Engineer: The target is the B5 domain of the phenylalanine--tRNA ligase beta subunit from Synechococcus sp.

Target sequence: RTPVPLQLRRDALHQLLGPIDTDSGPVDLADHTIEQCLTALGCELESTDEGWAVMTPPSRRQDLHREVDLIEEVARLVGFDKFGS

Starting nanobody, numbered sequentially along the chain: QVQLQESGGGLVQPGGSLRLSCAASGFTFSHKEMSWVRQAPGEGREWVSGITPSGDYTDYADSVKGRFTIARDNVKNTLYLLMDSLKSDDTAVYYCAKQRVVSLDFSLDGIDSWGQGTQVTVSS

Analyst: All structures and binding changes here are computed predictions, not measurements.

Engineer: For the first step, does V101G make the nanobody bind more tightly?

Analyst: No, predicted binding is far weaker. Val101 in CDR3 only grazes the target's Leu45, yet with glycine the binder cannot be placed reliably. That slight contact hardly explains the loss; glycine may make the loop too flexible.

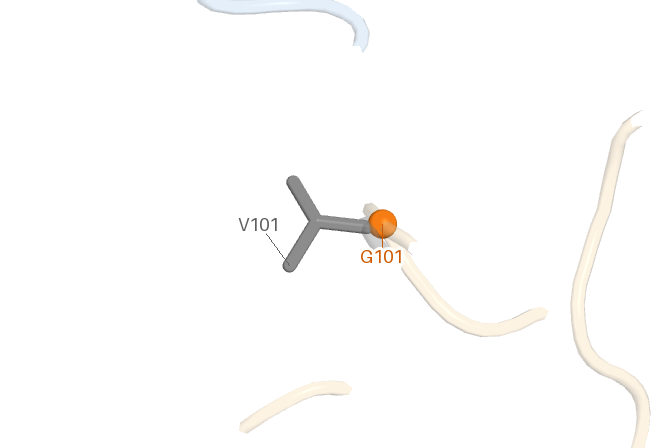
V101G, with the old binder laid onto the new pose, the old side chain gray and the new orange; target residues, blue in close-ups, are too distant to draw. Dashes in these pictures mark polar contacts in a single prediction; only those that persist from model to model count as bonds in the text.

Engineer: Does P53T make it a weaker binder?

Analyst: Yes, weaker in the prediction. Pro53 in CDR2 rests against the target's Ser47, and the threonine variant has no dependable pose. Proline's rigid ring may help shape this loop.

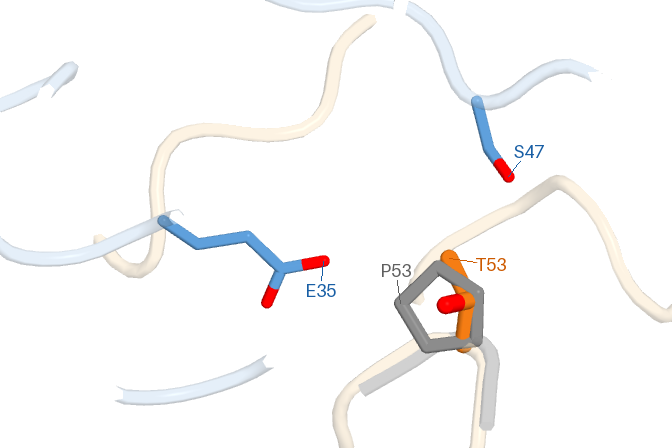
P53T, with target residues Glu35 and Ser47.

Engineer: Would P53T+V102I compromise the hold on the target?

Analyst: Yes, the predicted hold weakens. Val102 in CDR3 lies against the target's Glu35 and Leu45, with a backbone hydrogen bond to the latter. With both it and Pro53 replaced, the pose is uncertain. Threonine is the likelier cause, since it also hurts alone.

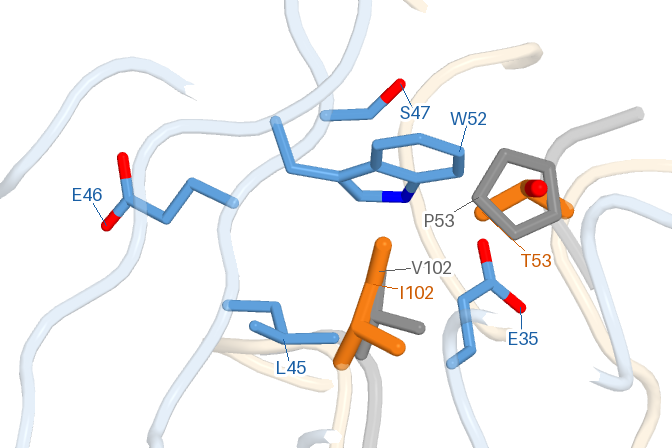
P53T+V102I, with target residues Glu35, Leu45, Glu46, Ser47 and Trp52.

Engineer: Does Y57H bind more tightly than the parent sequence?

Analyst: No, computed binding is much weaker. Tyr57 in CDR2 leans on His32 in a target helix, and no convincing pose emerges with histidine. The larger ring may provide packing that histidine cannot.

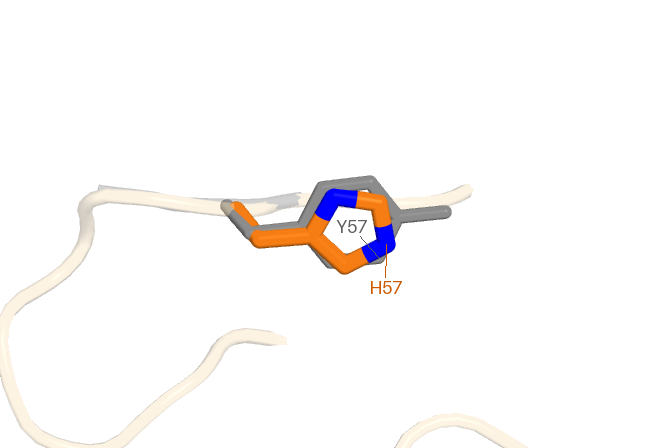
Y57H, with the old binder laid onto the new pose and no target residue close enough to draw.

Engineer: Can you tell me whether D56Q weakens binding?

Analyst: It is predicted to be about equivalent, so the parent sequence stays. Asp56 in CDR2 hydrogen-bonds to the backbone of the target's Asp31 and His32, but sits near the similarly charged Glu35. Glutamine keeps those bonds and removes the repulsion while losing the packing against His32. Elsewhere, the binder's Val101 meets the target's Glu44. These changes may cancel out.

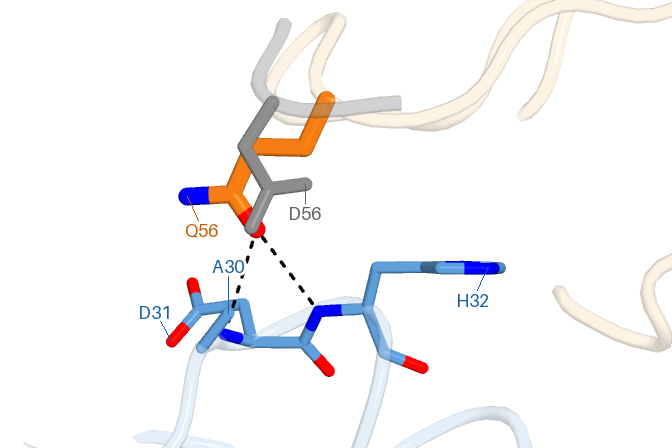
D56Q, with target residues Ala30, Asp31 and His32.

Engineer: Would V101I+V102D loosen the hold?

Analyst: Yes, the predicted loss is large. Both valines lie by the target's Leu45, and the variant has no trustworthy pose. Aspartate at 102 would bring a negative charge toward the target's Glu35, a plausible problem, though the mutations are not separated here.

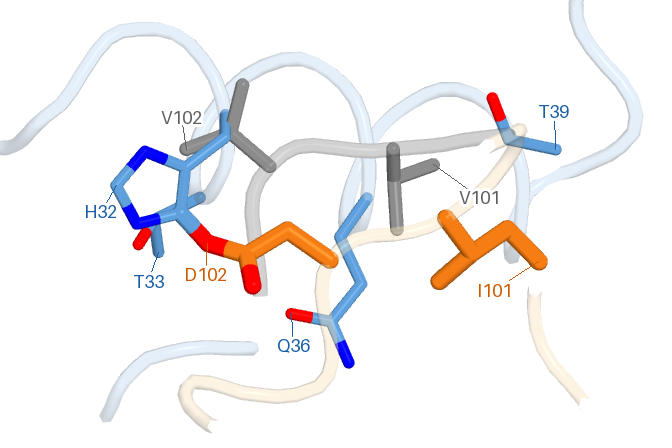
V101I+V102D, with the old binder laid onto the new pose and target residues His32, Thr33, Gln36 and Thr39.

Engineer: Does V102I alone bind more tightly?

Analyst: Yes, it is predicted to, and it becomes the parent sequence. Isoleucine keeps valine's contacts with the target's Glu35 and Leu45, including the backbone bond, and also reaches Ser47. Its extra carbon seems to fill space beside the target strand. This further implicates P53T in the earlier pairing.

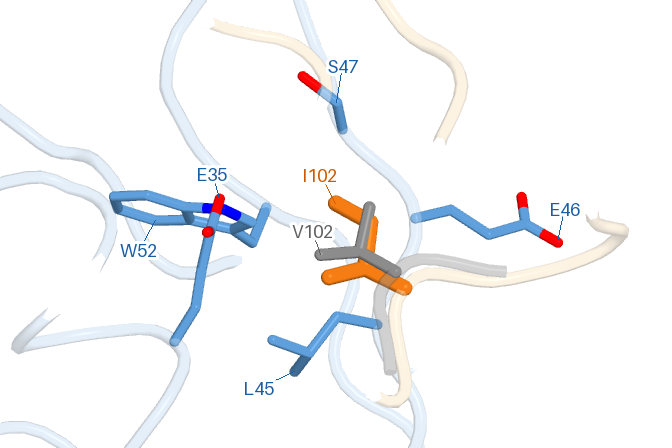
V102I, with target residues Glu35, Leu45, Glu46, Ser47 and Trp52.

Engineer: Does S107P make this a weaker binder?

Analyst: No, modelled binding is about the same, and the mutation is not kept. Neither serine nor proline at this CDR3 position makes lasting contact with the target.

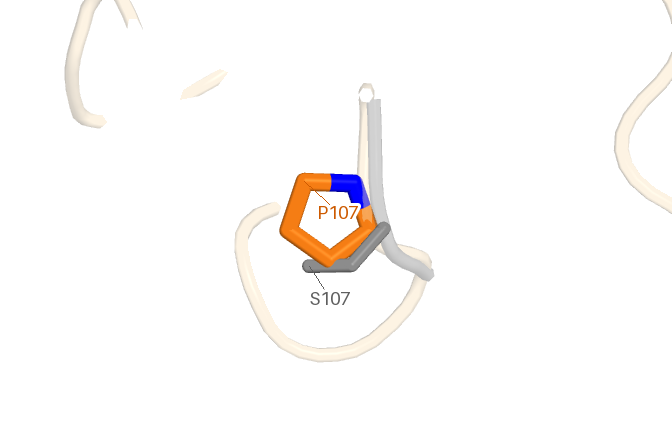
S107P, with no target residue close enough to draw.

Engineer: Would V101R+S103V compromise the hold?

Analyst: Probably, by the prediction, so the parent sequence stays. Val101 now lies against the target's Glu44. Arginine forms salt bridges with Glu44 and Glu46 and reaches Met55. In CDR3, Ser103 only brushes the target's Thr39, and valine brushes Thr39 and Glu44.

Elsewhere, the binder's Pro53 gains contact with the target's Ser47, but His31 in CDR1 loses its packing against the target's Asp49, and the binder's Asp56 nears the target's negative Asp31. Those costs may outweigh the salt bridges, but neither mutation can be singled out.

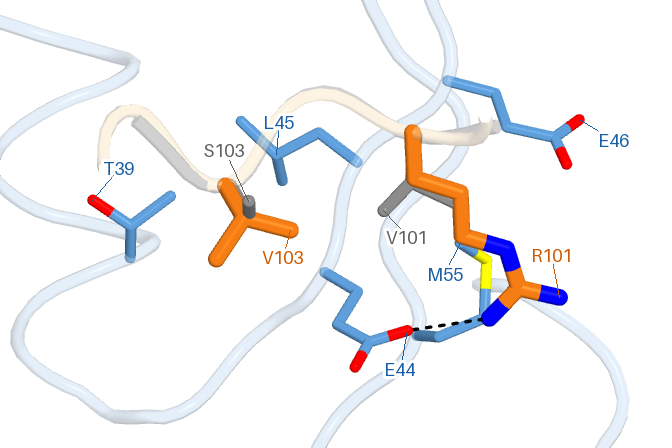
V101R+S103V, with target residues Thr39, Glu44, Leu45, Glu46 and Met55.

Engineer: Does I102L bind more tightly than the parent sequence?

Analyst: No, predicted binding is essentially unchanged, and isoleucine stays. Leucine keeps the contacts with the target's Glu35 and Leu45 but loses Ser47, which the binder's Pro53 picks up. The binder's Lys32 gains a salt bridge to the target's Glu46, while its His31 and Asp56 show the same drawbacks as in the previous step. Either hydrophobic side chain appears to fit.

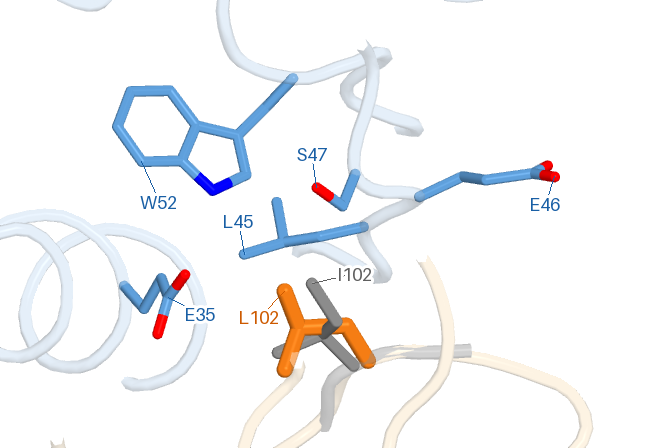
I102L, with target residues Glu35, Leu45, Glu46, Ser47 and Trp52.

Engineer: I wonder whether E33Y weakens binding.

Analyst: Yes, it is predicted to be far weaker, with no reliable pose. Glu33 in CDR1 has no persistent target contact, so the contacts don't explain this. A bulky ring might disturb the neighbouring loops.

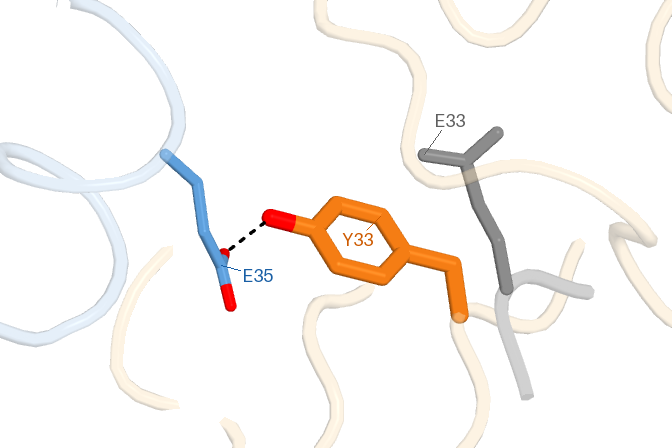
E33Y, with target residue Glu35.

Engineer: Would Q99H+V101R compromise the hold?

Analyst: Unlikely; the hold is predicted to tighten, and both mutations join the parent sequence. Arginine keeps valine's contact with the target's Glu44 and adds salt bridges to Glu44 and Glu46, a natural match for this acidic strand. Position 99 in CDR3 has no stable target contact before or after. Still, histidine could act indirectly, so the credit belongs to the pair.

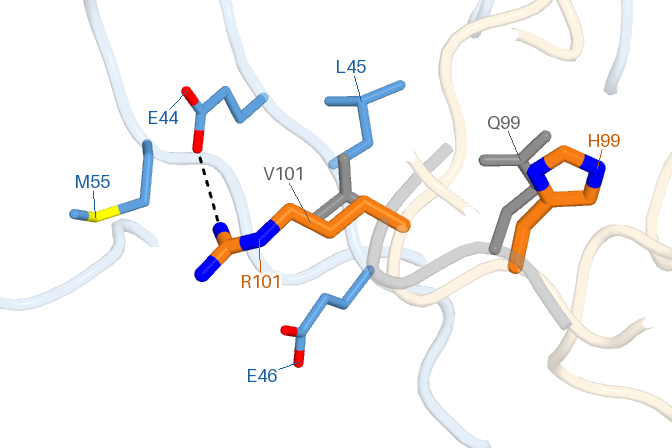
Q99H+V101R, with target residues Glu44, Leu45, Glu46 and Met55.

Engineer: Does D56A give tighter binding?

Analyst: No, computed binding is far weaker. Alanine still touches the target's His32 but cannot make aspartate's hydrogen bond to its backbone. The binder's His31 also loses its bond to the target's Asp49, and Ile102 and Leu104 lose some packing. New contacts, including a salt bridge from the binder's Arg100 to the target's Glu46, do not compensate. Since glutamine is tolerated, hydrogen bonding at 56 seems to matter more than charge.

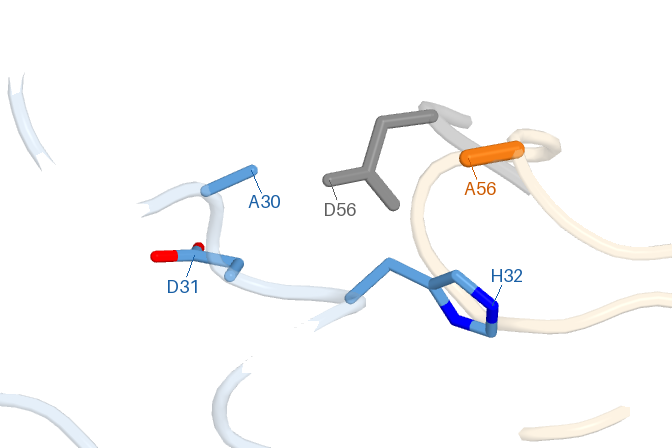
D56A, with target residues Ala30, Asp31 and His32.

Engineer: Does R101F make it a weaker binder?

Analyst: It is predicted to be stronger, in fact, and becomes the parent sequence. Phenylalanine gives up the salt bridges but lies against both Glu44 and Glu46 of the target, whereas arginine's packing is confined to Glu44. The ring may cover the glutamates' nonpolar stems, and exposed salt bridges often add little because water competes for the charges.

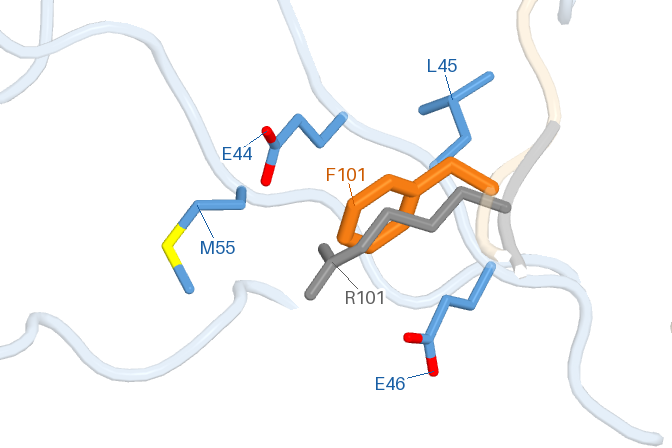
R101F, with target residues Glu44, Leu45, Glu46 and Met55.

Engineer: Would L104H loosen the hold?

Analyst: Unlikely; the modelled hold stays about the same, and leucine is retained. Leu104 in CDR3 sits against Glu35 and Gln36 on the target helix. Histidine keeps both, reaches His32 and hydrogen-bonds to Glu35. The binder's Asp56 and Ile102 gain contacts too. The cost of partly burying a polar ring may offset these additions.

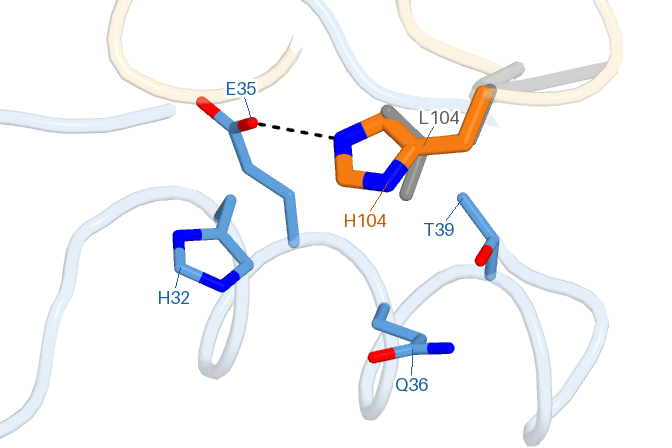
L104H, with target residues His32, Glu35, Gln36 and Thr39.

Engineer: Does F101R+S103V bind more tightly than the parent sequence?

Analyst: No, predicted binding is weaker. Arginine restores the salt bridges to the target's Glu44 and Glu46 and touches Met55, while Val103 settles against Glu44, replacing serine's faint contact with Thr39. The binder's Leu104 gains Thr39, but its Asp56 loses the bond to the target's Asp31 backbone. Losing the ring plausibly contributes, given the result for R101F; valine's own effect is unresolved.

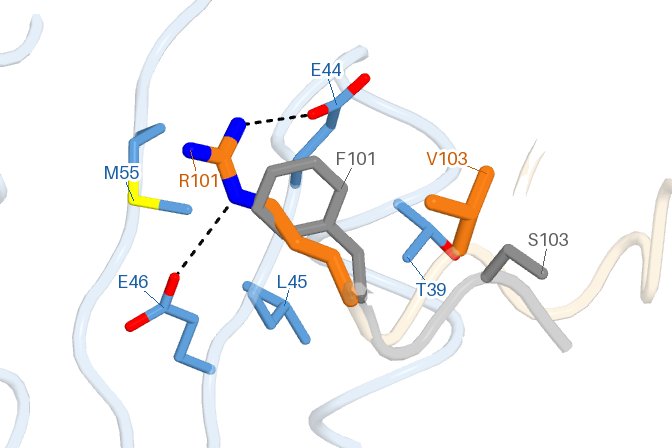
F101R+S103V, with target residues Thr39, Glu44, Leu45, Glu46 and Met55.

Engineer: Is the F101V+G110S variant a weaker binder?

Analyst: Yes, it is predicted to be weaker and is not kept. Valine only skims the target's Glu44, Leu45 and Glu46, where phenylalanine rests on both glutamates. Position 110 in CDR3 makes no sustained target contact either way. The binder's Arg100 gains a salt bridge to the target's Glu44, but lost packing may outweigh it. An effect of serine on the loop cannot be excluded.

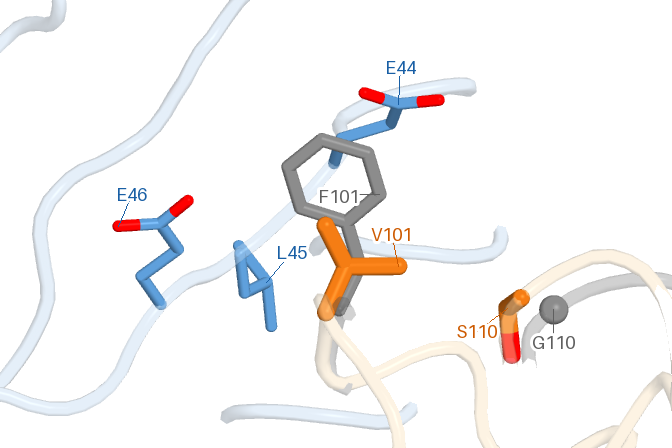
F101V+G110S, with target residues Glu44, Leu45 and Glu46.

Engineer: Which design comes out best overall?

Analyst: The one carrying Q99H+V101F+V102I. It is predicted to bind far better than the start, with moderate confidence in its modelled interface.

Final sequence: QVQLQESGGGLVQPGGSLRLSCAASGFTFSHKEMSWVRQAPGEGREWVSGITPSGDYTDYADSVKGRFTIARDNVKNTLYLLMDSLKSDDTAVYYCAKHRFISLDFSLDGIDSWGQGTQVTVSS

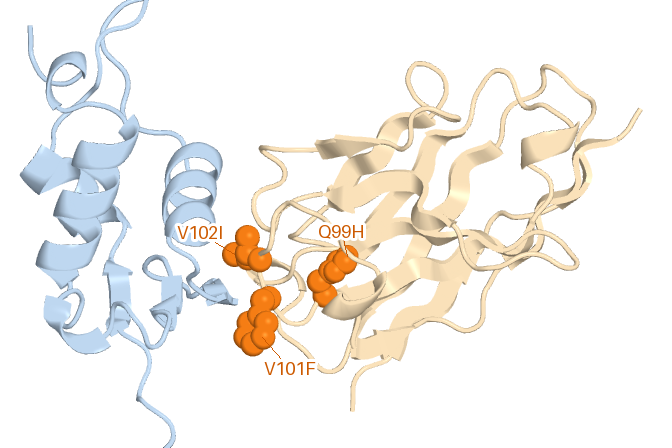
The final complex, with the target pale blue, the binder pale orange and the side chains changed by Q99H+V101F+V102I as orange spheres.

Engineer: What does this target want from a binder?

Analyst: The predictions favor hydrophobic packing from CDR3 along the target strand from Glu44 to Ser47, acidic though it is. That means an aromatic ring at binder position 101, and isoleucine or leucine at 102 with its backbone bonded to the target's Leu45. Against the target helix, they favor leucine or histidine at 104, tyrosine at 57, and a hydrogen-bonding side chain such as aspartate or glutamine at 56. The binder's His31 completes the interface at the target's Ser47 to Asp49, though no step varies it.

They argue against glycine at 101, alanine at 56, histidine at 57, threonine at 53, tyrosine at 33 and, less certainly, a negative charge at 102. Extra salt bridges or hydrogen bonds alone do not reliably improve predicted binding.